User: A phenylalanine sits on a target helix just beyond two glutamates, offering a greasy foothold on an acidic surface. The target is a Pseudomonas protein containing an MXAN-0049 immunity protein domain: MKIYTITQDDKYKTLVDGEQVESLQEFATELAFREASLDPESELYSVVYNSDDKKKKASSDFYTYFRPVLILSKRAYDELIFLQDLPCLRISSPRTDDVAIFVSTVLKNAFDYEKSDYDKGPNGYVVYKPVLKLSADCTEAIFRIAESPQSLFVNQLFKDSVESKGLKGLKFREVECGI

The starting design is a 65-residue helical minibinder: MKAFIDFVKRRIQRPGDSSEYRSLKEEAIRLVKALETAKTEREEIRLEYELFNVIMRMNEIERRQ

Modelled complex:
Amino acid sequence: MKIYTITQDDKYKTLVDGEQVESLQEFATELAFREASLDPESELYSVVYNSDDKKKKASSDFYTYFRPVLILSKRAYDELIFLQDLPCLRISSPRTDDVAIFVSTVLKNAFDYEKSDYDKGPNGYVVYKPVLKLSADCTEAIFRIAESPQSLFVNQLFKDSVESKGLKGLKFREVECGI
Amino acid sequence: MKAFIDFVKRRIQRPGDSSEYRSLKEEAIRLVKALETAKTEREEIRLEYELFNVIMRMNEIERRQ
Repeated sequence: MKIYTITQDDKYKTLVDGEQVESLQEFATELAFREASLDPESELYSVVYNSDDKKKKASSDFYTYFRPVLILSKRAYDELIFLQDLPCLRISSPRTDDVAIFVSTVLKNAFDYEKSDYDKGPNGYVVYKPVLKLSADCTEAIFRIAESPQSLFVNQLFKDSVESKGLKGLKFREVECGI
Repeated sequence: MKAFIDFVKRRIQRPGDSSEYRSLKEEAIRLVKALETAKTEREEIRLEYELFNVIMRMNEIERRQ
């Protein structure tokens, strides 16, 4: 079983918080570290293109700076049907049809404490190199673990789907995974 | 990383008068500077964790005020 972390490919445009009082980065950080459900009356979060990006950069299908919130192009959201059961947030994006999802799936007992490189801190773990233990019947396409709650882990089906559909904006880093 | 640093810089502009809040703000400033000059991925991960904790504590104090 192959598992990967996903991060931003900054060869493509990136999104950052707009100038509004309500920060998506702050909200996403709180979601990561608390078992919060999405409030149906949640704020509308404004995001803008990062002014530090070179103007020649192409648009991305994925924006990962707000992990565990993932922002997708409409095409990416439509093509990746296994993401469509995850909670959505209200956003205002430069492309008006971008979709923001919260990766709410947390797998328990998936972190291999014997093989992972980590330190124990006062409020959890500092994970330098995660190693996972997953059941042979695990089918989660995208998930998080409590020990590193802002990291997004994906399976081979996710990666193959992204690549076969020509979706841009993600970097994949293989994670050691056993049973 | 740069997006998170920019967020933190904006976050610490909020006013706060308690001595604990001011101490956390000063620590966040030190951590941002350290993160901007970090040489290894390991140090970046450690500093980011510390910075998240400081920000979360500042948020907790604001919610109680």

What does Ile45→Leu do, in the binder's third helix?

Advisor: All structures and binding effects here are computed, not measured. This swap is predicted to impair binding. Both side chains rest against target Tyr128, so the contacts offer little explanation.

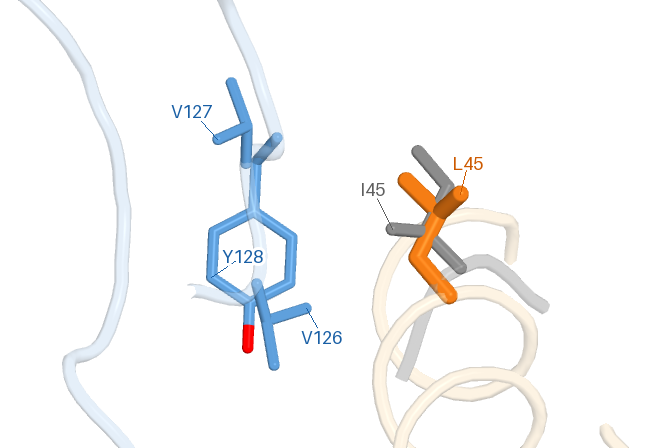
Ile45→Leu beside target Val126, Val127 and Tyr128, with the old side chain gray, the new one orange and target residues blue. Dashes in these pictures mark polar contacts in a single prediction; the text counts only contacts that most of the models share.

User: What about Arg14→Val, in the loop after the first helix?

Advisor: Predicted binding is weaker. Arginine forms a salt bridge with target Glu26, whereas the short, uncharged valine finds no lasting partner.

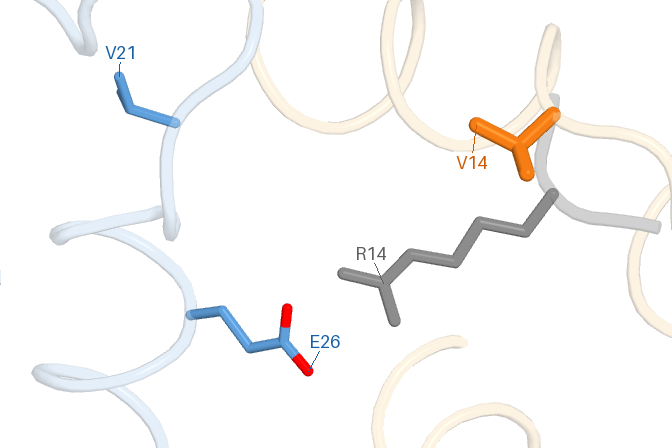
Arg14→Val near target Val21 and Glu26.

User: And Arg14→Asn?

Advisor: The predicted effect is negative. Asparagine also loses the bridge to target Glu26, suggesting that polarity alone cannot replace arginine's reach and charge.

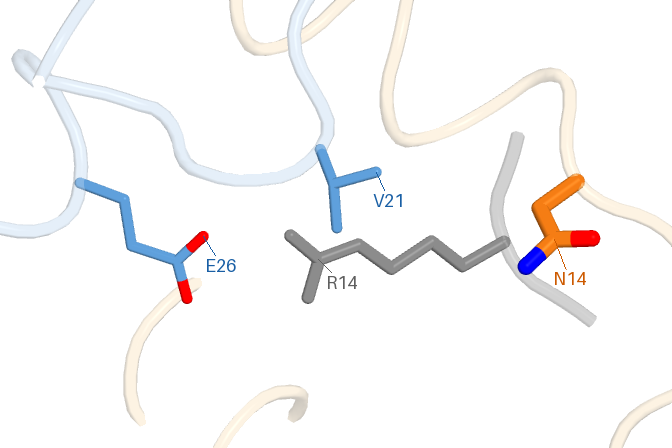
Arg14→Asn near target Val21 and Glu26.

User: How does Asp6→Glu/Phe7→Leu/Arg11→Val/Arg46→Asp fare?

Advisor: It is predicted to be severely damaging, and no reliable bound arrangement emerges. The swaps remove first-helix Phe7's packing on target Gln25 and Glu26, Arg11's bridge to Glu26, and third-helix Arg46's contact with Val126, while position 6 stays acidic. Losing positive charge against an acidic target may matter, but no single swap can be blamed.

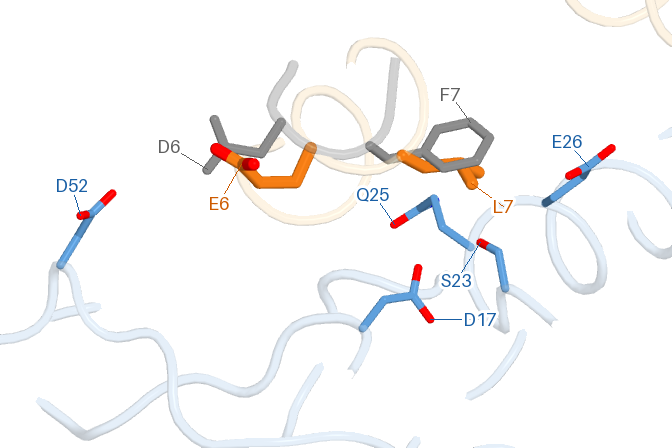
Phe7→Leu and Asp6→Glu, overlaid on the earlier design's pose, near target Gln25, Glu26 and Asp52.

User: What about Phe7→Tyr/Lys25→Arg/Tyr49→Phe/Asn53→Met?

Advisor: This mutant is predicted to improve binding and becomes the current lead. Tyr7 adds target Ser23 to the old contacts. In the third helix, Phe49 gives up tyrosine's hydrogen bond to the backbone of target Asn123 but lies along Asn123 through Val126. Met53 keeps asparagine's contact with Asn123 and also reaches Phe33, the target's foothold. Position 25, in the second helix, stays off the interface. Better packing may contribute, though the credit cannot be divided.

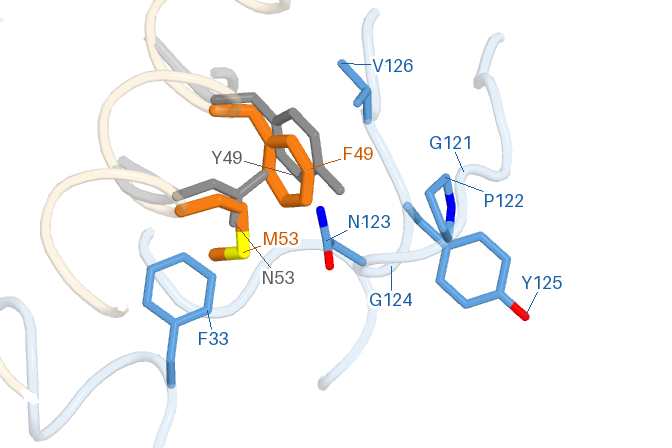
Tyr49→Phe and Asn53→Met beside target Phe33 and Gly121 through Val126.

User: And Arg42→Glu/Arg46→Asp, both in the third helix?

Advisor: Predicted binding is far weaker, with no dependable model of the complex. In the current lead, Arg42 pairs with target Asp117 and leans on Tyr128, while Arg46 only grazes Val126 and Tyr128. Acids here plausibly repel Asp117.

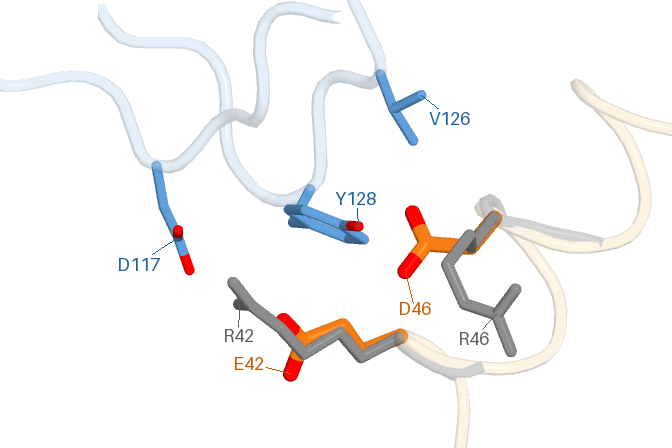
Arg42→Glu and Arg46→Asp, overlaid on the earlier design's pose, near target Asp117, Val126 and Tyr128.

User: What does Met53→Ser do?

Advisor: It is predicted to be neutral, so Met53 stays. Serine loses target Phe33 and only brushes Asn123, which suggests that methionine's packing is dispensable.

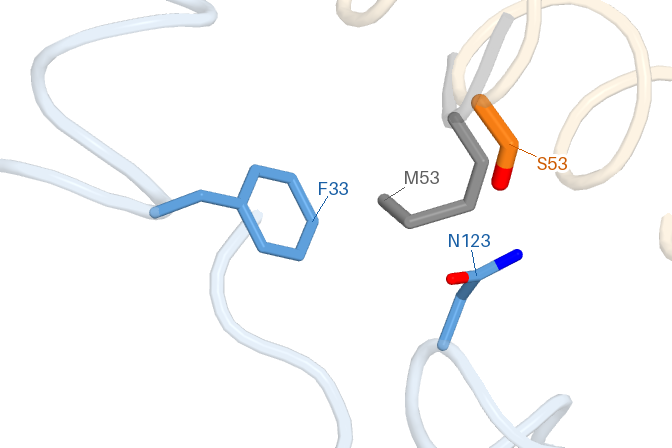
Met53→Ser near target Phe33 and Asn123.

User: How about Arg42→Ala?

Advisor: That swap is predicted to be deleterious. Alanine still touches target Tyr128 but cannot pair with Asp117, pointing to the salt bridge as a useful part of arginine's role.

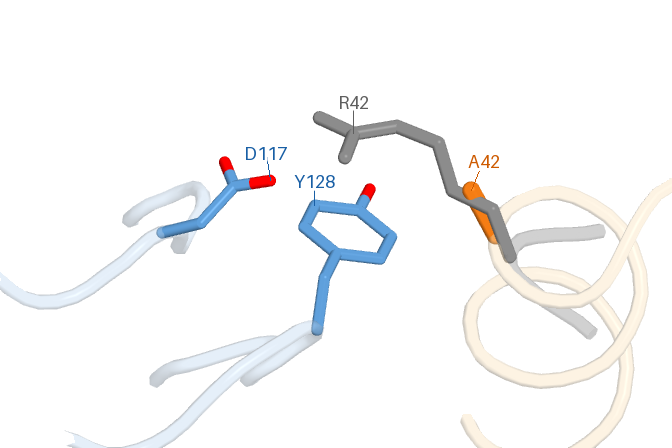
Arg42→Ala beside target Asp117 and Tyr128.

User: And Phe49→Arg/Phe52→Tyr?

Advisor: The pair is predicted to be tolerated, leaving the current lead unchanged. Arg49 covers less of the target's Asn123 to Val126 stretch, but touches Phe33 and hydrogen-bonds to the backbone of Tyr125. One helical turn along, Tyr52 retains contact with target Phe33 and Gln150, adding Thr29 and a hydrogen bond to Gln150. Gains and losses may cancel.

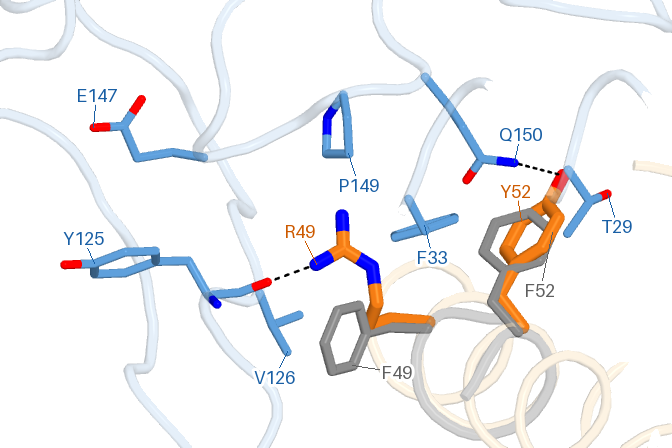
Phe49→Arg and Phe52→Tyr near target Thr29, Phe33, Tyr125, Val126 and Gln150.

User: What happens with Lys2→Leu/Tyr7→Arg, in the first helix?

Advisor: Predicted binding is weaker. Leu2 loses lysine's salt bridge to target Asp52. Arg7 leaves target Gln25 and Glu26 for Asp17 and backbone hydrogen bonds to Gln20 and Val21. Binder Arg10 and Arg14 also lose their bridges, although Arg11 regains one. Either swap could be responsible.

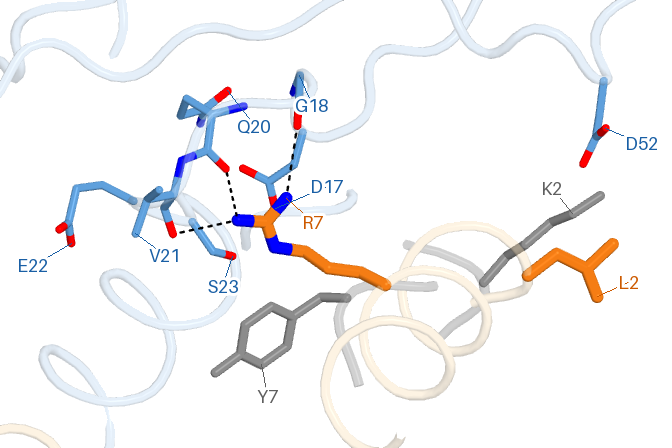
Tyr7→Arg and Lys2→Leu near target Asp17, Gln20, Val21, Ser23 and Asp52.

User: And Tyr7→Asn/Arg57→Gln?

Advisor: This mutant is predicted to impair binding. Asn7 touches target Asp17 and Gln25 but no longer Ser23 or Glu26. Third-helix position 57 has no stable target contact in either form, so the missing ring is the likelier, though unproven, cause.

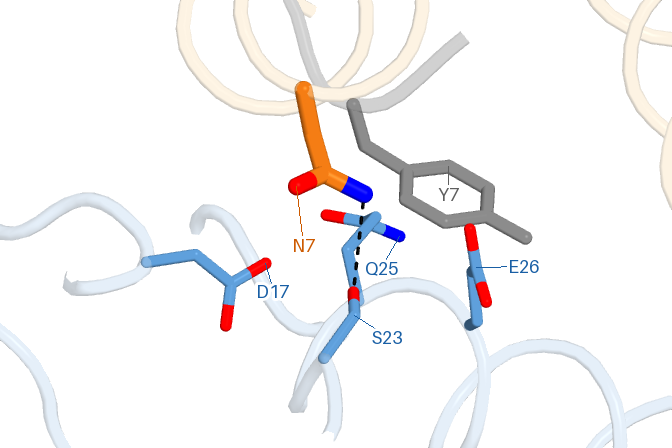
Tyr7→Asn near target Asp17, Ser23, Gln25 and Glu26.

User: What about Asp6→Lys?

Advisor: It is predicted to be beneficial, and this mutant is now the current lead. Aspartate sat close to the like charge of target Asp52. Lysine forms a salt bridge with that residue, hydrogen-bonds to Asn50 and Ser51, and rests on Val16. Turning repulsion into attraction probably explains the gain, even though binder Lys2 and Arg14 lose their bridges.

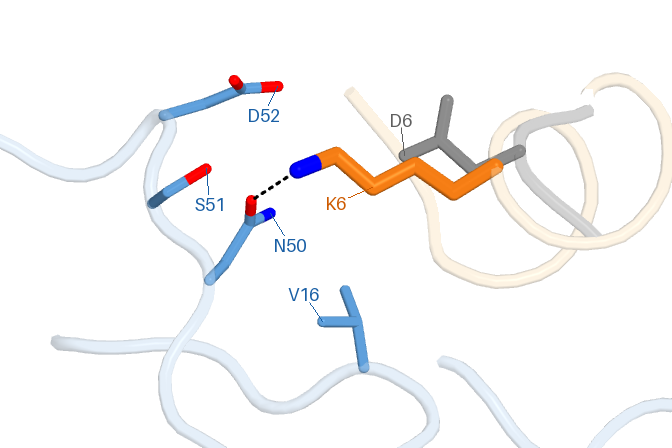
Asp6→Lys beside target Val16, Asn50, Ser51 and Asp52.

User: How does Lys2→Leu/Phe4→Val/Arg10→Asp/Arg42→Lys compare?

Advisor: The predicted effect is negative. Leu2 still touches target Tyr65, and Lys42 preserves the contacts with Asp117 and Tyr128. In the first helix, Val4 stays against target Gln25 but loses a backbone hydrogen bond to it, while Asp10 loses arginine's bond to the backbone of Gly18. A new acid near target Asp17 may be unfavorable, but that swap is not isolated.

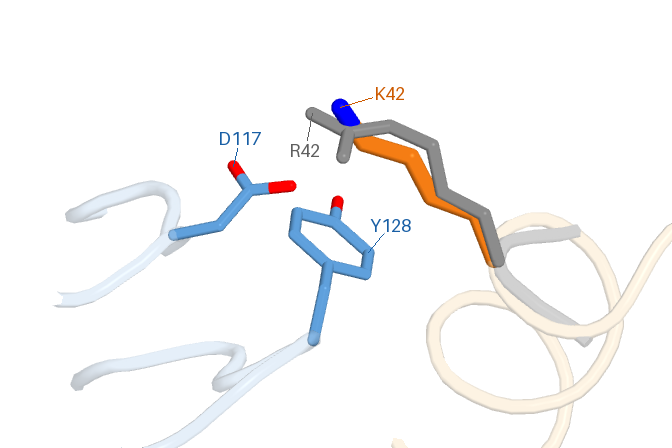
Arg42→Lys beside target Asp117 and Tyr128.

User: And Leu51→Ile/Met56→Leu, in the third helix?

Advisor: Predicted binding is stronger, making this the current lead. Methionine touched target Thr29 and Phe33, and Leu56 adds Glu30 and Arg34. Binder Arg11 and Arg14 also bridge to target Glu26 again. Branched leucine may fit this helical surface better, although Ile51, which has no persistent target contact, could help indirectly.

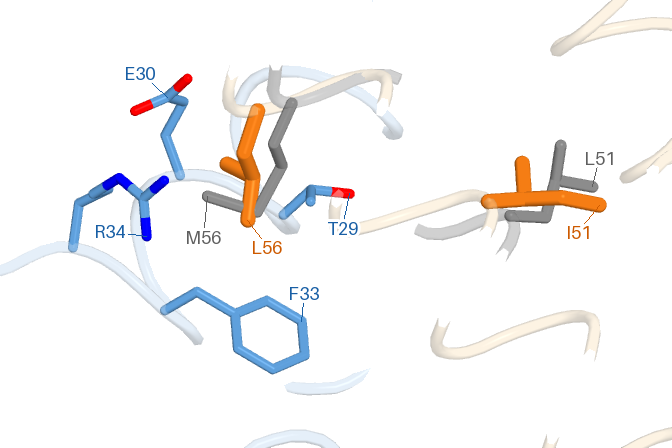
Met56→Leu and Leu51→Ile, with target Thr29, Glu30, Phe33 and Arg34.

User: What does Arg14→Gln/Phe52→Val do?

Advisor: It is predicted to be neutral and is not carried forward. Gln14 loses the bridge to target Glu26, and Val52 keeps Thr29 and Phe33 but loses Gln150. New first-helix contacts may compensate, but the result is not clearly explained.

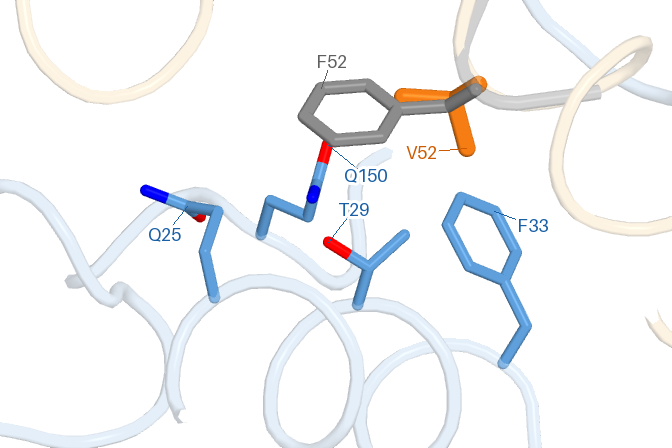
Phe52→Val near target Thr29, Phe33 and Gln150.

User: And Arg14→Leu?

Advisor: Leucine is predicted to be damaging. It loses the bridge to target Glu26, and new hydrogen bonds near the binder's N-terminus apparently do not compensate.

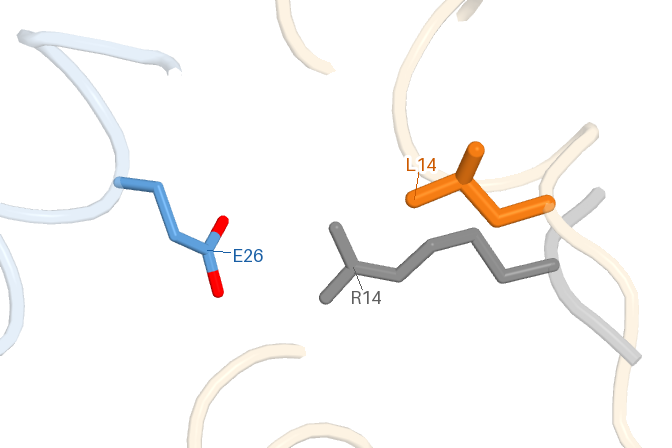
Arg14→Leu near target Glu26.

User: Which design comes out best overall?

Advisor: The current lead, carrying Asp6→Lys/Phe7→Tyr/Lys25→Arg/Tyr49→Phe/Leu51→Ile/Asn53→Met/Met56→Leu. Its interface is confidently modelled, and its predicted binding is far stronger than that of the starting design.

Its sequence is: MKAFIKYVKRRIQRPGDSSEYRSLREEAIRLVKALETAKTEREEIRLEFEIFMVILRMNEIERRQ

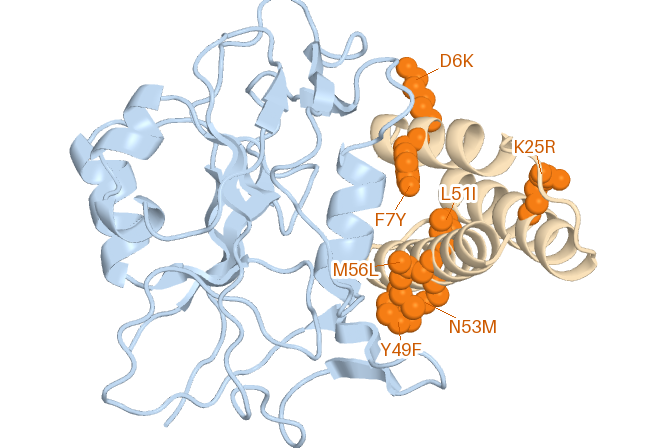
The whole final complex, with the target pale blue, the binder pale orange and side chains that differ from the start as orange spheres.

User: So what does this target want from a binder?

Advisor: The predictions favor positive side chains facing its acids: binder Lys6 at target Asp52, Arg42 at Asp117, and Arg14 at Glu26. Every lone replacement of Arg14 weakens predicted binding, though glutamine is tolerated alongside Val52. Binder Arg11 and Arg63 add bridges to target Glu26 and Glu30.

They also favor hydrophobic packing, with binder Phe49, Phe52 and Leu56 around target Phe33, and Ile45 rather than leucine on Tyr128. An aromatic ring at binder position 7 appears to suit target Gln25 and Glu26. Positions 49, 52 and 53 accept some variation.

The main things to avoid are acids at binder position 6 and the loss of Arg42's charge. Acids at positions 10, 42 and 46 also look unfavorable, although that evidence comes only from combined swaps.